Side-chain changes in a minibinder against an elongation factor domain protein

The target is a translation elongation factor EFG/EF2 domain-containing protein from Actinomycetes.

Target sequence: MNTEPRTFPPRPIRGLRARFVRQFSCPSDFADVTVDFEPWEDGFTFEVDREATVVNDPGPRELAAYHAALAAGMREELAELAESASGGGLVVAVAVVVRRTVVHDVDSHAGAFHRAGRLVVREAFDQAYGGPSRPERRRAAPSR

Starting binder sequence: MARVTVQVDDDYVRATYEEGDSRVVIIGPREYVRFLIEAVRDLLLRRYTGRLVVRQRPDRPGTYELVVQ

Modelled complex:
Amino acid sequence: MNTEPRTFPPRPIRGLRARFVRQFSCPSDFADVTVDFEPWEDGFTFEVDREATVVNDPGPRELAAYHAALAAGMREELAELAESASGGGLVVAVAVVVRRTVVHDVDSHAGAFHRAGRLVVREAFDQAYGGPSRPERRRAAPSR
Amino acid sequence: MARVTVQVDDDYVRATYEEGDSRVVIIGPREYVRFLIEAVRDLLLRRYTGRLVVRQRPDRPGTYELVVQ
């Protein structure tokens, strides 16, 4: 019986890259971010690092819209993971720090970054807790 | 009742949203965070139909509250 909630993240997860790219379909999508997940106070803290790099910077208005969408996608995925957690549940106590953002001047939009936010949280959760039946032969996380 | 507190320190802004047991904090440069707060407002507070109004805390210089009218 496990009555204690898990805390996400259980340790720092840094340099995690999420790339959501669909450039041969309609609509096209491009979002490419690198973030850190740091243990922090209860809740969801989202920080854009003052030294974060931005490739192909679209200006502060569009960049803020993309980062807001990224944060919203992250929050949605965390909420879904917390709802589906068994046993004692899941406590979200995280600071997400954006380190790098890559923008495409035609294919980037808020929707693409929202999807990247969901993907990066799922990847962080998998790295934190992994599948219980993962083979012992360790490899780099599968490319997506 | 939702409560949003905004703390400004030089060009740095921290916005804290609290409702019940939920807490979301957004941090970043001032000119950038304004757009972040506006963009996230509807994603976090879409259950409210009023406007968010900025109000300065007279007892905490550099601290502002956002309230729903």

Every structure and binding outcome described here is a computational prediction, not a measurement.

What happens when the binder takes valine in place of Ile26, on its third strand, and asparagine in place of Leu36, on its helix? Predicted affinity decreases, so the starting design remains the incumbent, the best so far and the basis for the next mutant. Neither design is placed reliably on the target, so contacts cannot explain the difference.

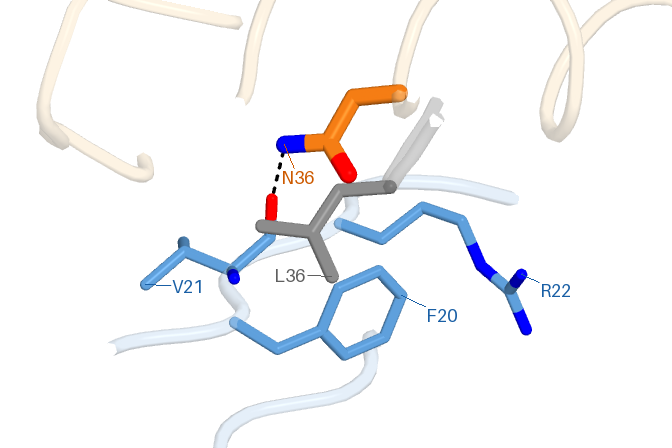
Asparagine in place of Leu36 near target Phe20, Val21 and Arg22, with the old binder overlaid on the new pose (old side chain gray, new orange, target blue). The close-ups each come from a single predicted structure, whose polar contacts are dashed; some don't hold up in repeat predictions, and the text doesn't count them.

How does the binder fare with glutamate in place of Arg23 and glutamine in place of Val25 on the third strand, plus glutamate in place of Tyr32 and phenylalanine in place of Leu44 on the helix? Computed binding goes down. The binder becomes more negative, but without a trustworthy complex the loss cannot be tied to charge.

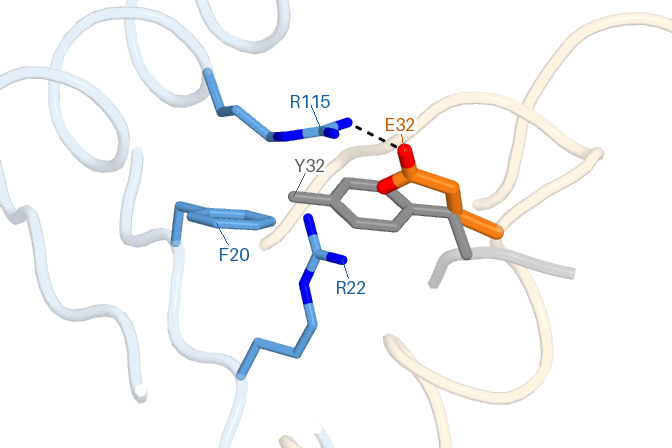
Glutamate in place of Tyr32 near target Phe20, Arg22 and Arg115, old binder overlaid.

What if only the helix changes, with proline in place of Phe35, valine in place of Leu36, phenylalanine in place of Leu43 and histidine in place of Leu44? This mutant is predicted to diminish binding. Its placement is uncertain, though proline, lacking a backbone hydrogen bond donor, may disturb the helix.

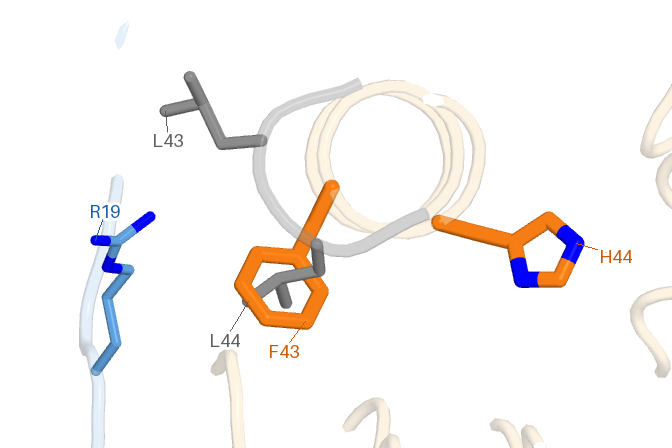
Phenylalanine in place of Leu43 and histidine in place of Leu44 near target Arg19, old binder overlaid.

What comes of leucine in place of Tyr12 on the second strand, aspartate in place of Gly28 on the third, tryptophan in place of Tyr32 and glutamine in place of Leu36? Predicted affinity decreases. No dependable interface emerges to show which change matters.

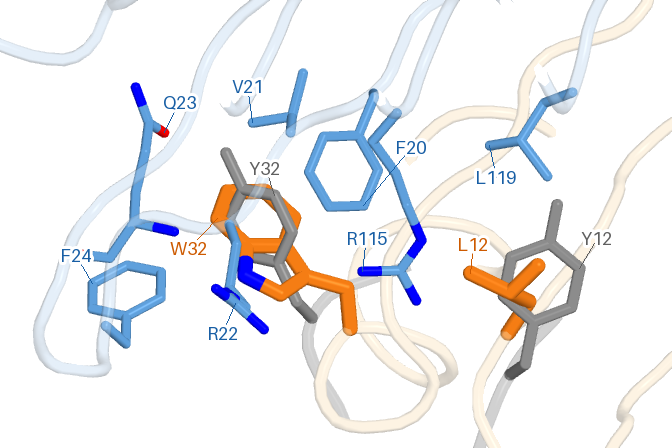
Tryptophan in place of Tyr32 and leucine in place of Tyr12 near target Phe20, Phe24 and Leu119, old binder overlaid.

How do smaller side chains fare, with valine in place of Ile27, alanine in place of both Tyr32 and Leu43, and leucine in place of Phe35? They are predicted to diminish binding. Lost hydrophobic surface is a possible cause, but the docking is too uncertain to confirm it.

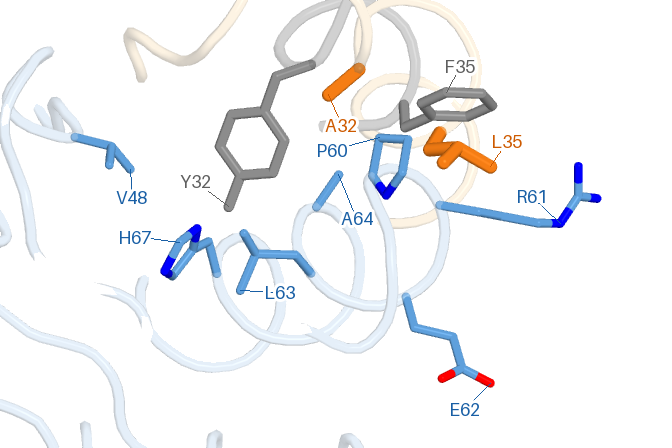
Leucine in place of Phe35 and alanine in place of Tyr32 near target Pro60, Arg61 and His67.

What about valine in place of Ile27 with serine in place of Tyr32, proline in place of Phe35 and aspartate in place of Ala39? Computed binding goes down, again without a settled position on the target. Serine, aspartate and especially proline are poor helix formers, so the fold may suffer.

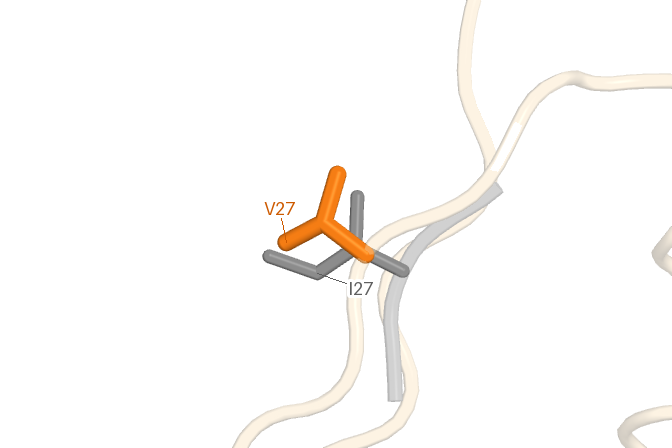
Valine in place of Ile27, old binder overlaid, with no target residue near enough to draw.

What follows from phenylalanine in place of Tyr12, methionine in place of Ile26, glycine in place of Tyr32 and tryptophan in place of Phe35? Predicted affinity decreases. Glycine could loosen the helix, but there are no reliable contacts to consult.

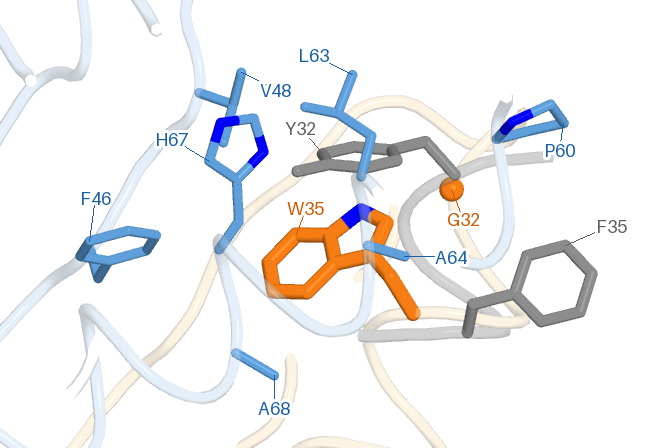
Tryptophan in place of Phe35 and glycine in place of Tyr32 near target Pro60, Ala64 and His67.

How does the binder respond to arginine in place of Tyr12 and, on the third strand, serine in place of Val24? Predicted affinity increases greatly, and a well-defined complex appears. Arg12 forms a salt bridge with target Glu47, hydrogen bonds to the backbone of target Val48 and lies against target Arg50 despite their like charges. Ser24 only grazes target Phe44 and Arg75. Arginine's long, charged side chain plausibly anchors the binder, although neither change is tested alone. This mutant becomes the incumbent, and both changes carry forward.

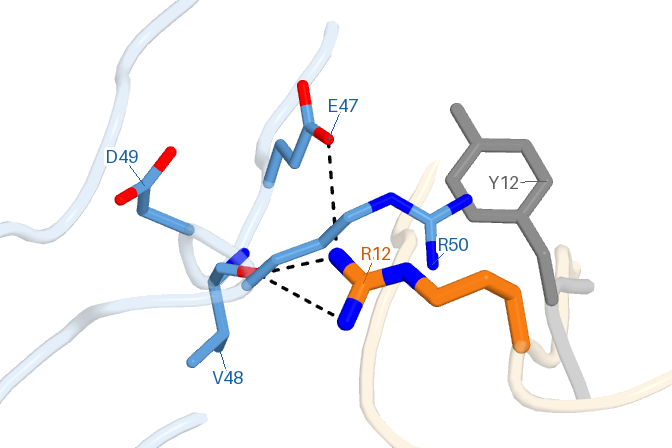
Arginine in place of Tyr12 near target Glu47, Val48 and Arg50.

What is the effect of glutamate in place of Arg12, threonine in place of Val25, tyrosine in place of Ile27 and valine in place of Tyr32? Computed binding goes down sharply, and the docking becomes uncertain. Glutamate would face target Glu47 with a repelling charge. Valine also cannot reproduce the hydrogen bond from Tyr32 to target His67, and offers less surface to target Leu63 and Ala64. Either change could contribute.

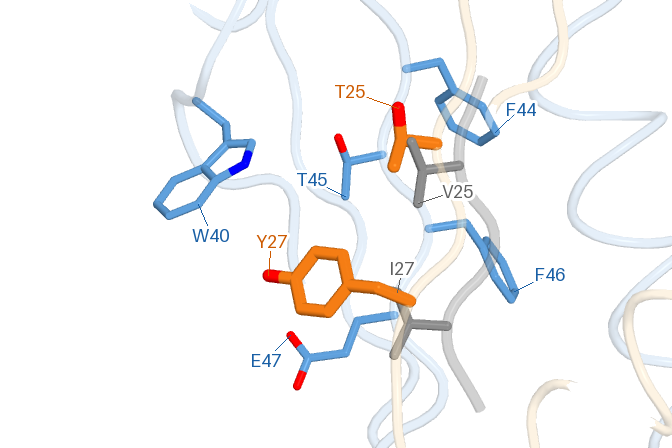
Tyrosine in place of Ile27 and threonine in place of Val25 near target Phe44, Thr45, Phe46 and Glu47.

What if the third strand takes arginine in place of Ile27 and leucine in place of Gly28? The pair is predicted to diminish binding greatly, leaving no dependable complex. In the incumbent, Ile27 makes backbone hydrogen bonds with target Phe46 and Val48 and rests against target Glu47, while Gly28 just brushes that valine. Leucine may not fit where glycine sits, but the two changes are not separated here.

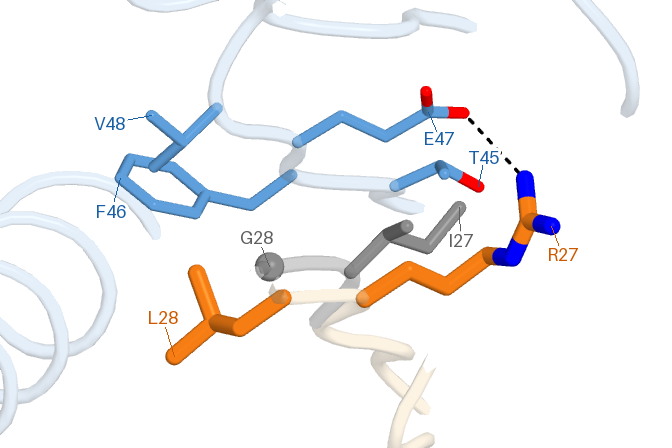
Arginine in place of Ile27 and leucine in place of Gly28 near target Phe46, Glu47 and Val48.

What results from tyrosine in place of Arg12, serine in place of Val25, histidine in place of Ile27 and methionine in place of Tyr32? Predicted affinity decreases steeply, although the binder and target strands stay paired. Tyr12 keeps the hydrogen bond to target Val48 but loses the salt bridge, and Ser25 gives up contact with target Thr45. Met32 touches target Phe46, Ala64, His67 and Ala68 without hydrogen bonding to the histidine, while binder Phe35 shifts from target Pro60 and Arg61 to Ala65. Backbone pairing apparently cannot make up for the lost side-chain interactions.

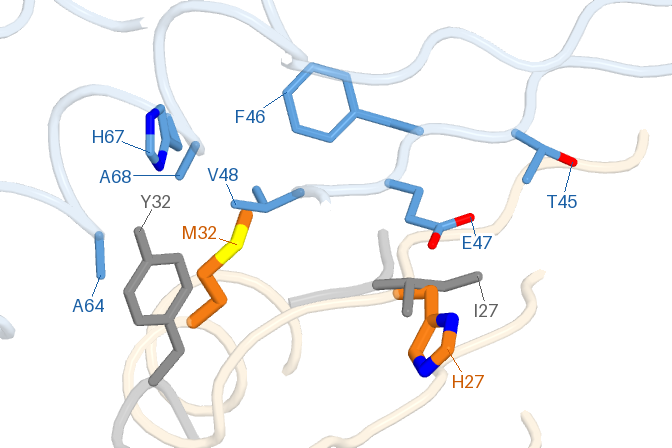
Methionine in place of Tyr32 and histidine in place of Ile27 near target Phe46, Glu47 and His67.

How about leucine in place of the loop residue Asp11, alanine in place of Ser24, glutamate in place of Val25 and methionine in place of Tyr32? Computed binding goes far down, and the binder has no clear position. Leucine cannot keep the salt bridge from Asp11 to target Arg50, and glutamate puts a charge where valine lies against target Thr45. The Tyr32 hydroxyl also disappears, so several causes are plausible.

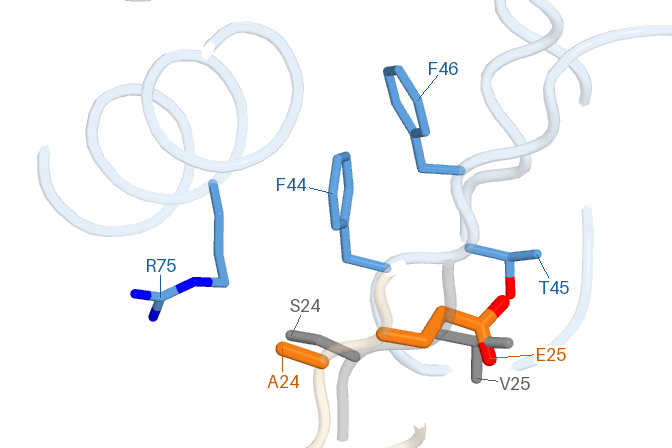
Glutamate in place of Val25 and alanine in place of Ser24 near target Phe44, Thr45 and Arg75, with the mutant overlaid on the earlier pose.

What do alanine in place of Val25 and glutamine in place of Phe35 do? They are predicted to diminish binding severely, with no reliable docking. Alanine favors strands less than valine does, and glutamine lacks the ring that covers target Pro60, Arg61 and Ala64. Both the strand and the helix may lose their grip.

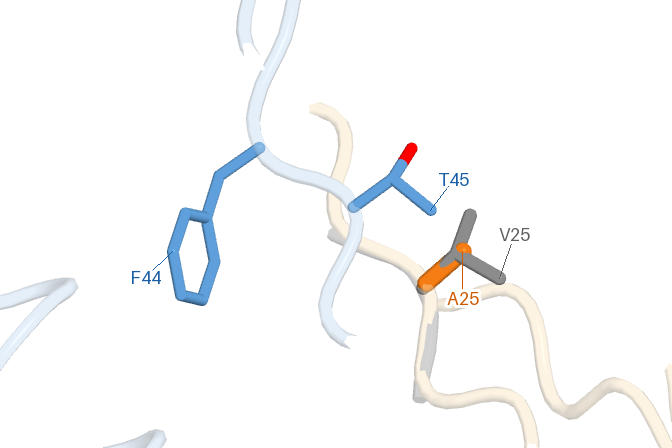
Alanine in place of Val25 near target Phe44 and Thr45.

What happens with histidine in place of Arg12, alanine in place of Gly28, phenylalanine in place of Tyr32 and leucine in place of Phe35? Predicted affinity decreases greatly, and the complex is poorly defined. These changes look conservative, yet histidine is shorter than arginine and mostly neutral, and phenylalanine has no hydroxyl. The polar links to target Glu47 and His67 are probably both lost.

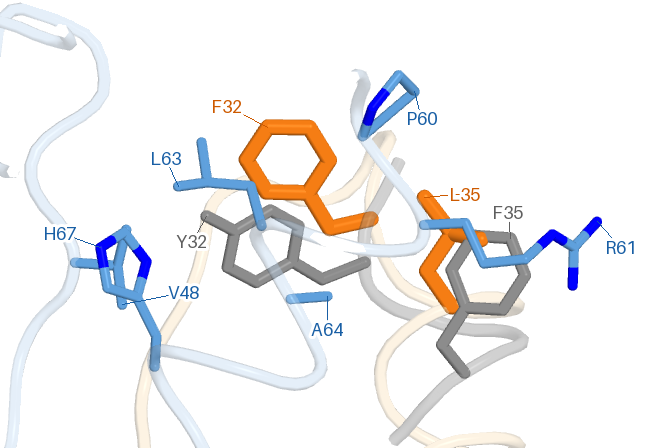
Leucine in place of Phe35 and phenylalanine in place of Tyr32 near target Pro60, Arg61 and His67.

How does the binder take methionine in place of Arg23, leucine in place of both Ile27 and Gly28, and phenylalanine in place of Tyr32? Computed binding goes down heavily, and placement is again doubtful. Methionine cannot preserve the salt bridge from Arg23 to target Glu41, but bulk at binder position 28 and the missing hydroxyl at 32 are also suspects.

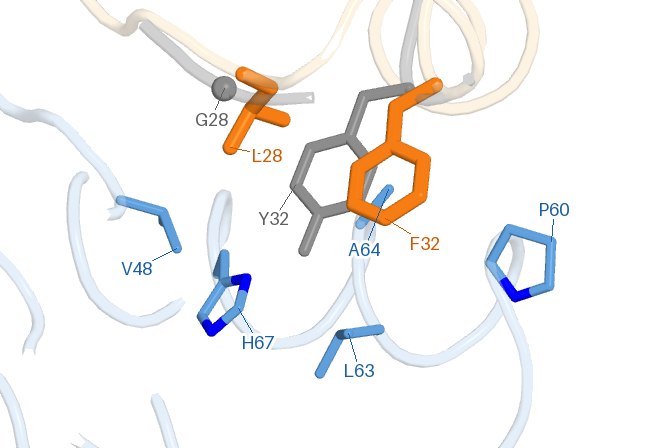
Phenylalanine in place of Tyr32 and leucine in place of Gly28 near target Val48, Leu63 and His67.

What comes of methionine in place of Ile26, arginine in place of Ile27, tyrosine in place of Phe35 and, on the fourth strand, valine in place of Leu52? The set is predicted to boost binding greatly, and all four changes pass into the new incumbent. Met26 keeps contact with target Phe46 and trades Ala71 for His67 and Ala68, its flexible chain reaching both the target's strand and its helix. Arg27 retains the backbone pairing and adds a salt bridge to target Glu47, despite the target's nearby Arg50. Tyr35 stays against target Pro60 and Arg61, while Val52 makes no lasting contact.

Elsewhere, binder Tyr17, Ser24 and Tyr32 settle against target Arg75, Phe44 and Pro60 respectively. Binder Arg23 loses its bonds to target Glu41 and Phe44, and binder Val25 leaves target Thr45, so those contacts seem dispensable. No single change can claim the gain, but arginine's presence here suggests that Leu28 is the liability in their earlier pairing.

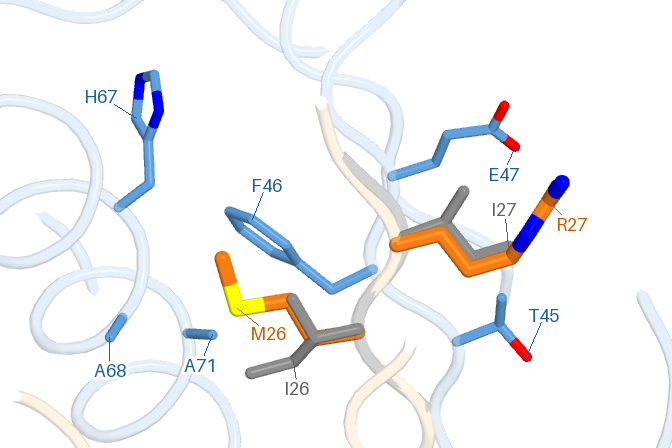
Arginine in place of Ile27 and methionine in place of Ile26 near target Phe46, Glu47, His67 and Ala68.

What follows from isoleucine in place of Val25 and, along the helix, phenylalanine in place of Tyr35, tyrosine in place of Glu38 and histidine in place of Arg47? Predicted affinity decreases sharply. Ile25 regains contact with target Thr45, and Phe35 touches the same residues as tyrosine. However, the salt bridges from binder Glu38 to target Arg61 and from binder Arg47 to target Glu76 both vanish, which is the likeliest explanation.

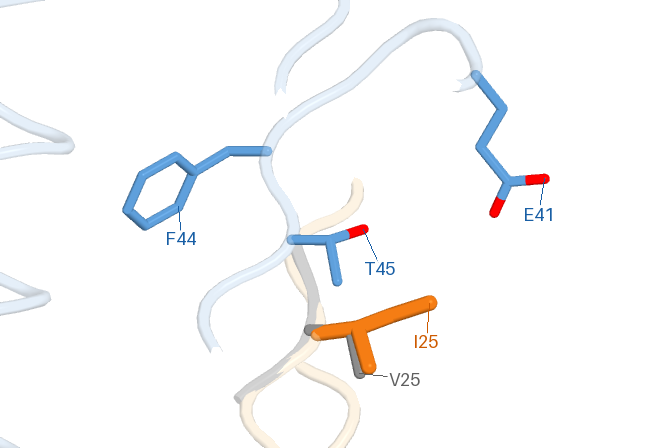
Isoleucine in place of Val25 near target Glu41, Phe44 and Thr45.

What about tyrosine in place of Arg27 and lysine in place of Leu43? Computed binding goes down steeply, with no credible placement. Tyrosine cannot form the salt bridge to target Glu47, and lysine brings a charge to where leucine covers the nonpolar target residues Ala68, Ala69 and Ala72. Either could account for the loss.

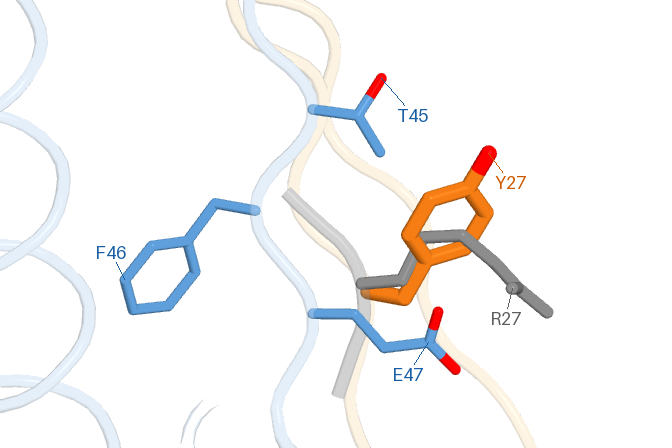
Tyrosine in place of Arg27 near target Thr45, Phe46 and Glu47, with the mutant overlaid on the earlier pose.

The best design overall is the incumbent carrying Arg12, Ser24, Met26, Arg27, Tyr35 and Val52. Its interface is modelled with confidence, and its predicted affinity is far above that of the start.

Final binder sequence: MARVTVQVDDDRVRATYEEGDSRSVMRGPREYVRYLIEAVRDLLLRRYTGRVVVRQRPDRPGTYELVVQ

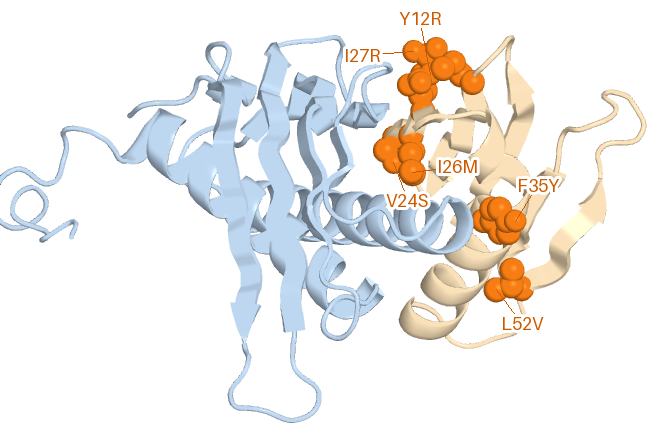
The whole final complex, target pale blue and binder pale orange, with side chains that differ from the start as orange spheres.

The predictions favor a binder that pairs a strand with the target's strand and lays a helix along the target's helix. Binder positions 25 and 27 supply backbone hydrogen bonds to target Phe44, Phe46 and Val48. Around them, the preferred side chains are arginines at 12 and 27 for target Glu47, aspartate at 11 for target Arg50, serine at 24 to hydrogen bond with target Arg75, and a flexible hydrophobic residue at 26.

On the binder's helix, they favor tyrosine at 32 to hydrogen bond with target His67, an aromatic ring at 35 over target Pro60 and Arg61, and nonpolar residues at 39 and 43 against the target's alanines. Glutamate at 38 and arginine at 47 complement target Arg61 and Glu76.

The predictions disfavor removing those charge pairs, replacing binder Tyr32 or Val25, enlarging Gly28, putting proline in the helix or placing charge against the alanine patch. Since every mutant combines changes, each of these preferences remains an inference.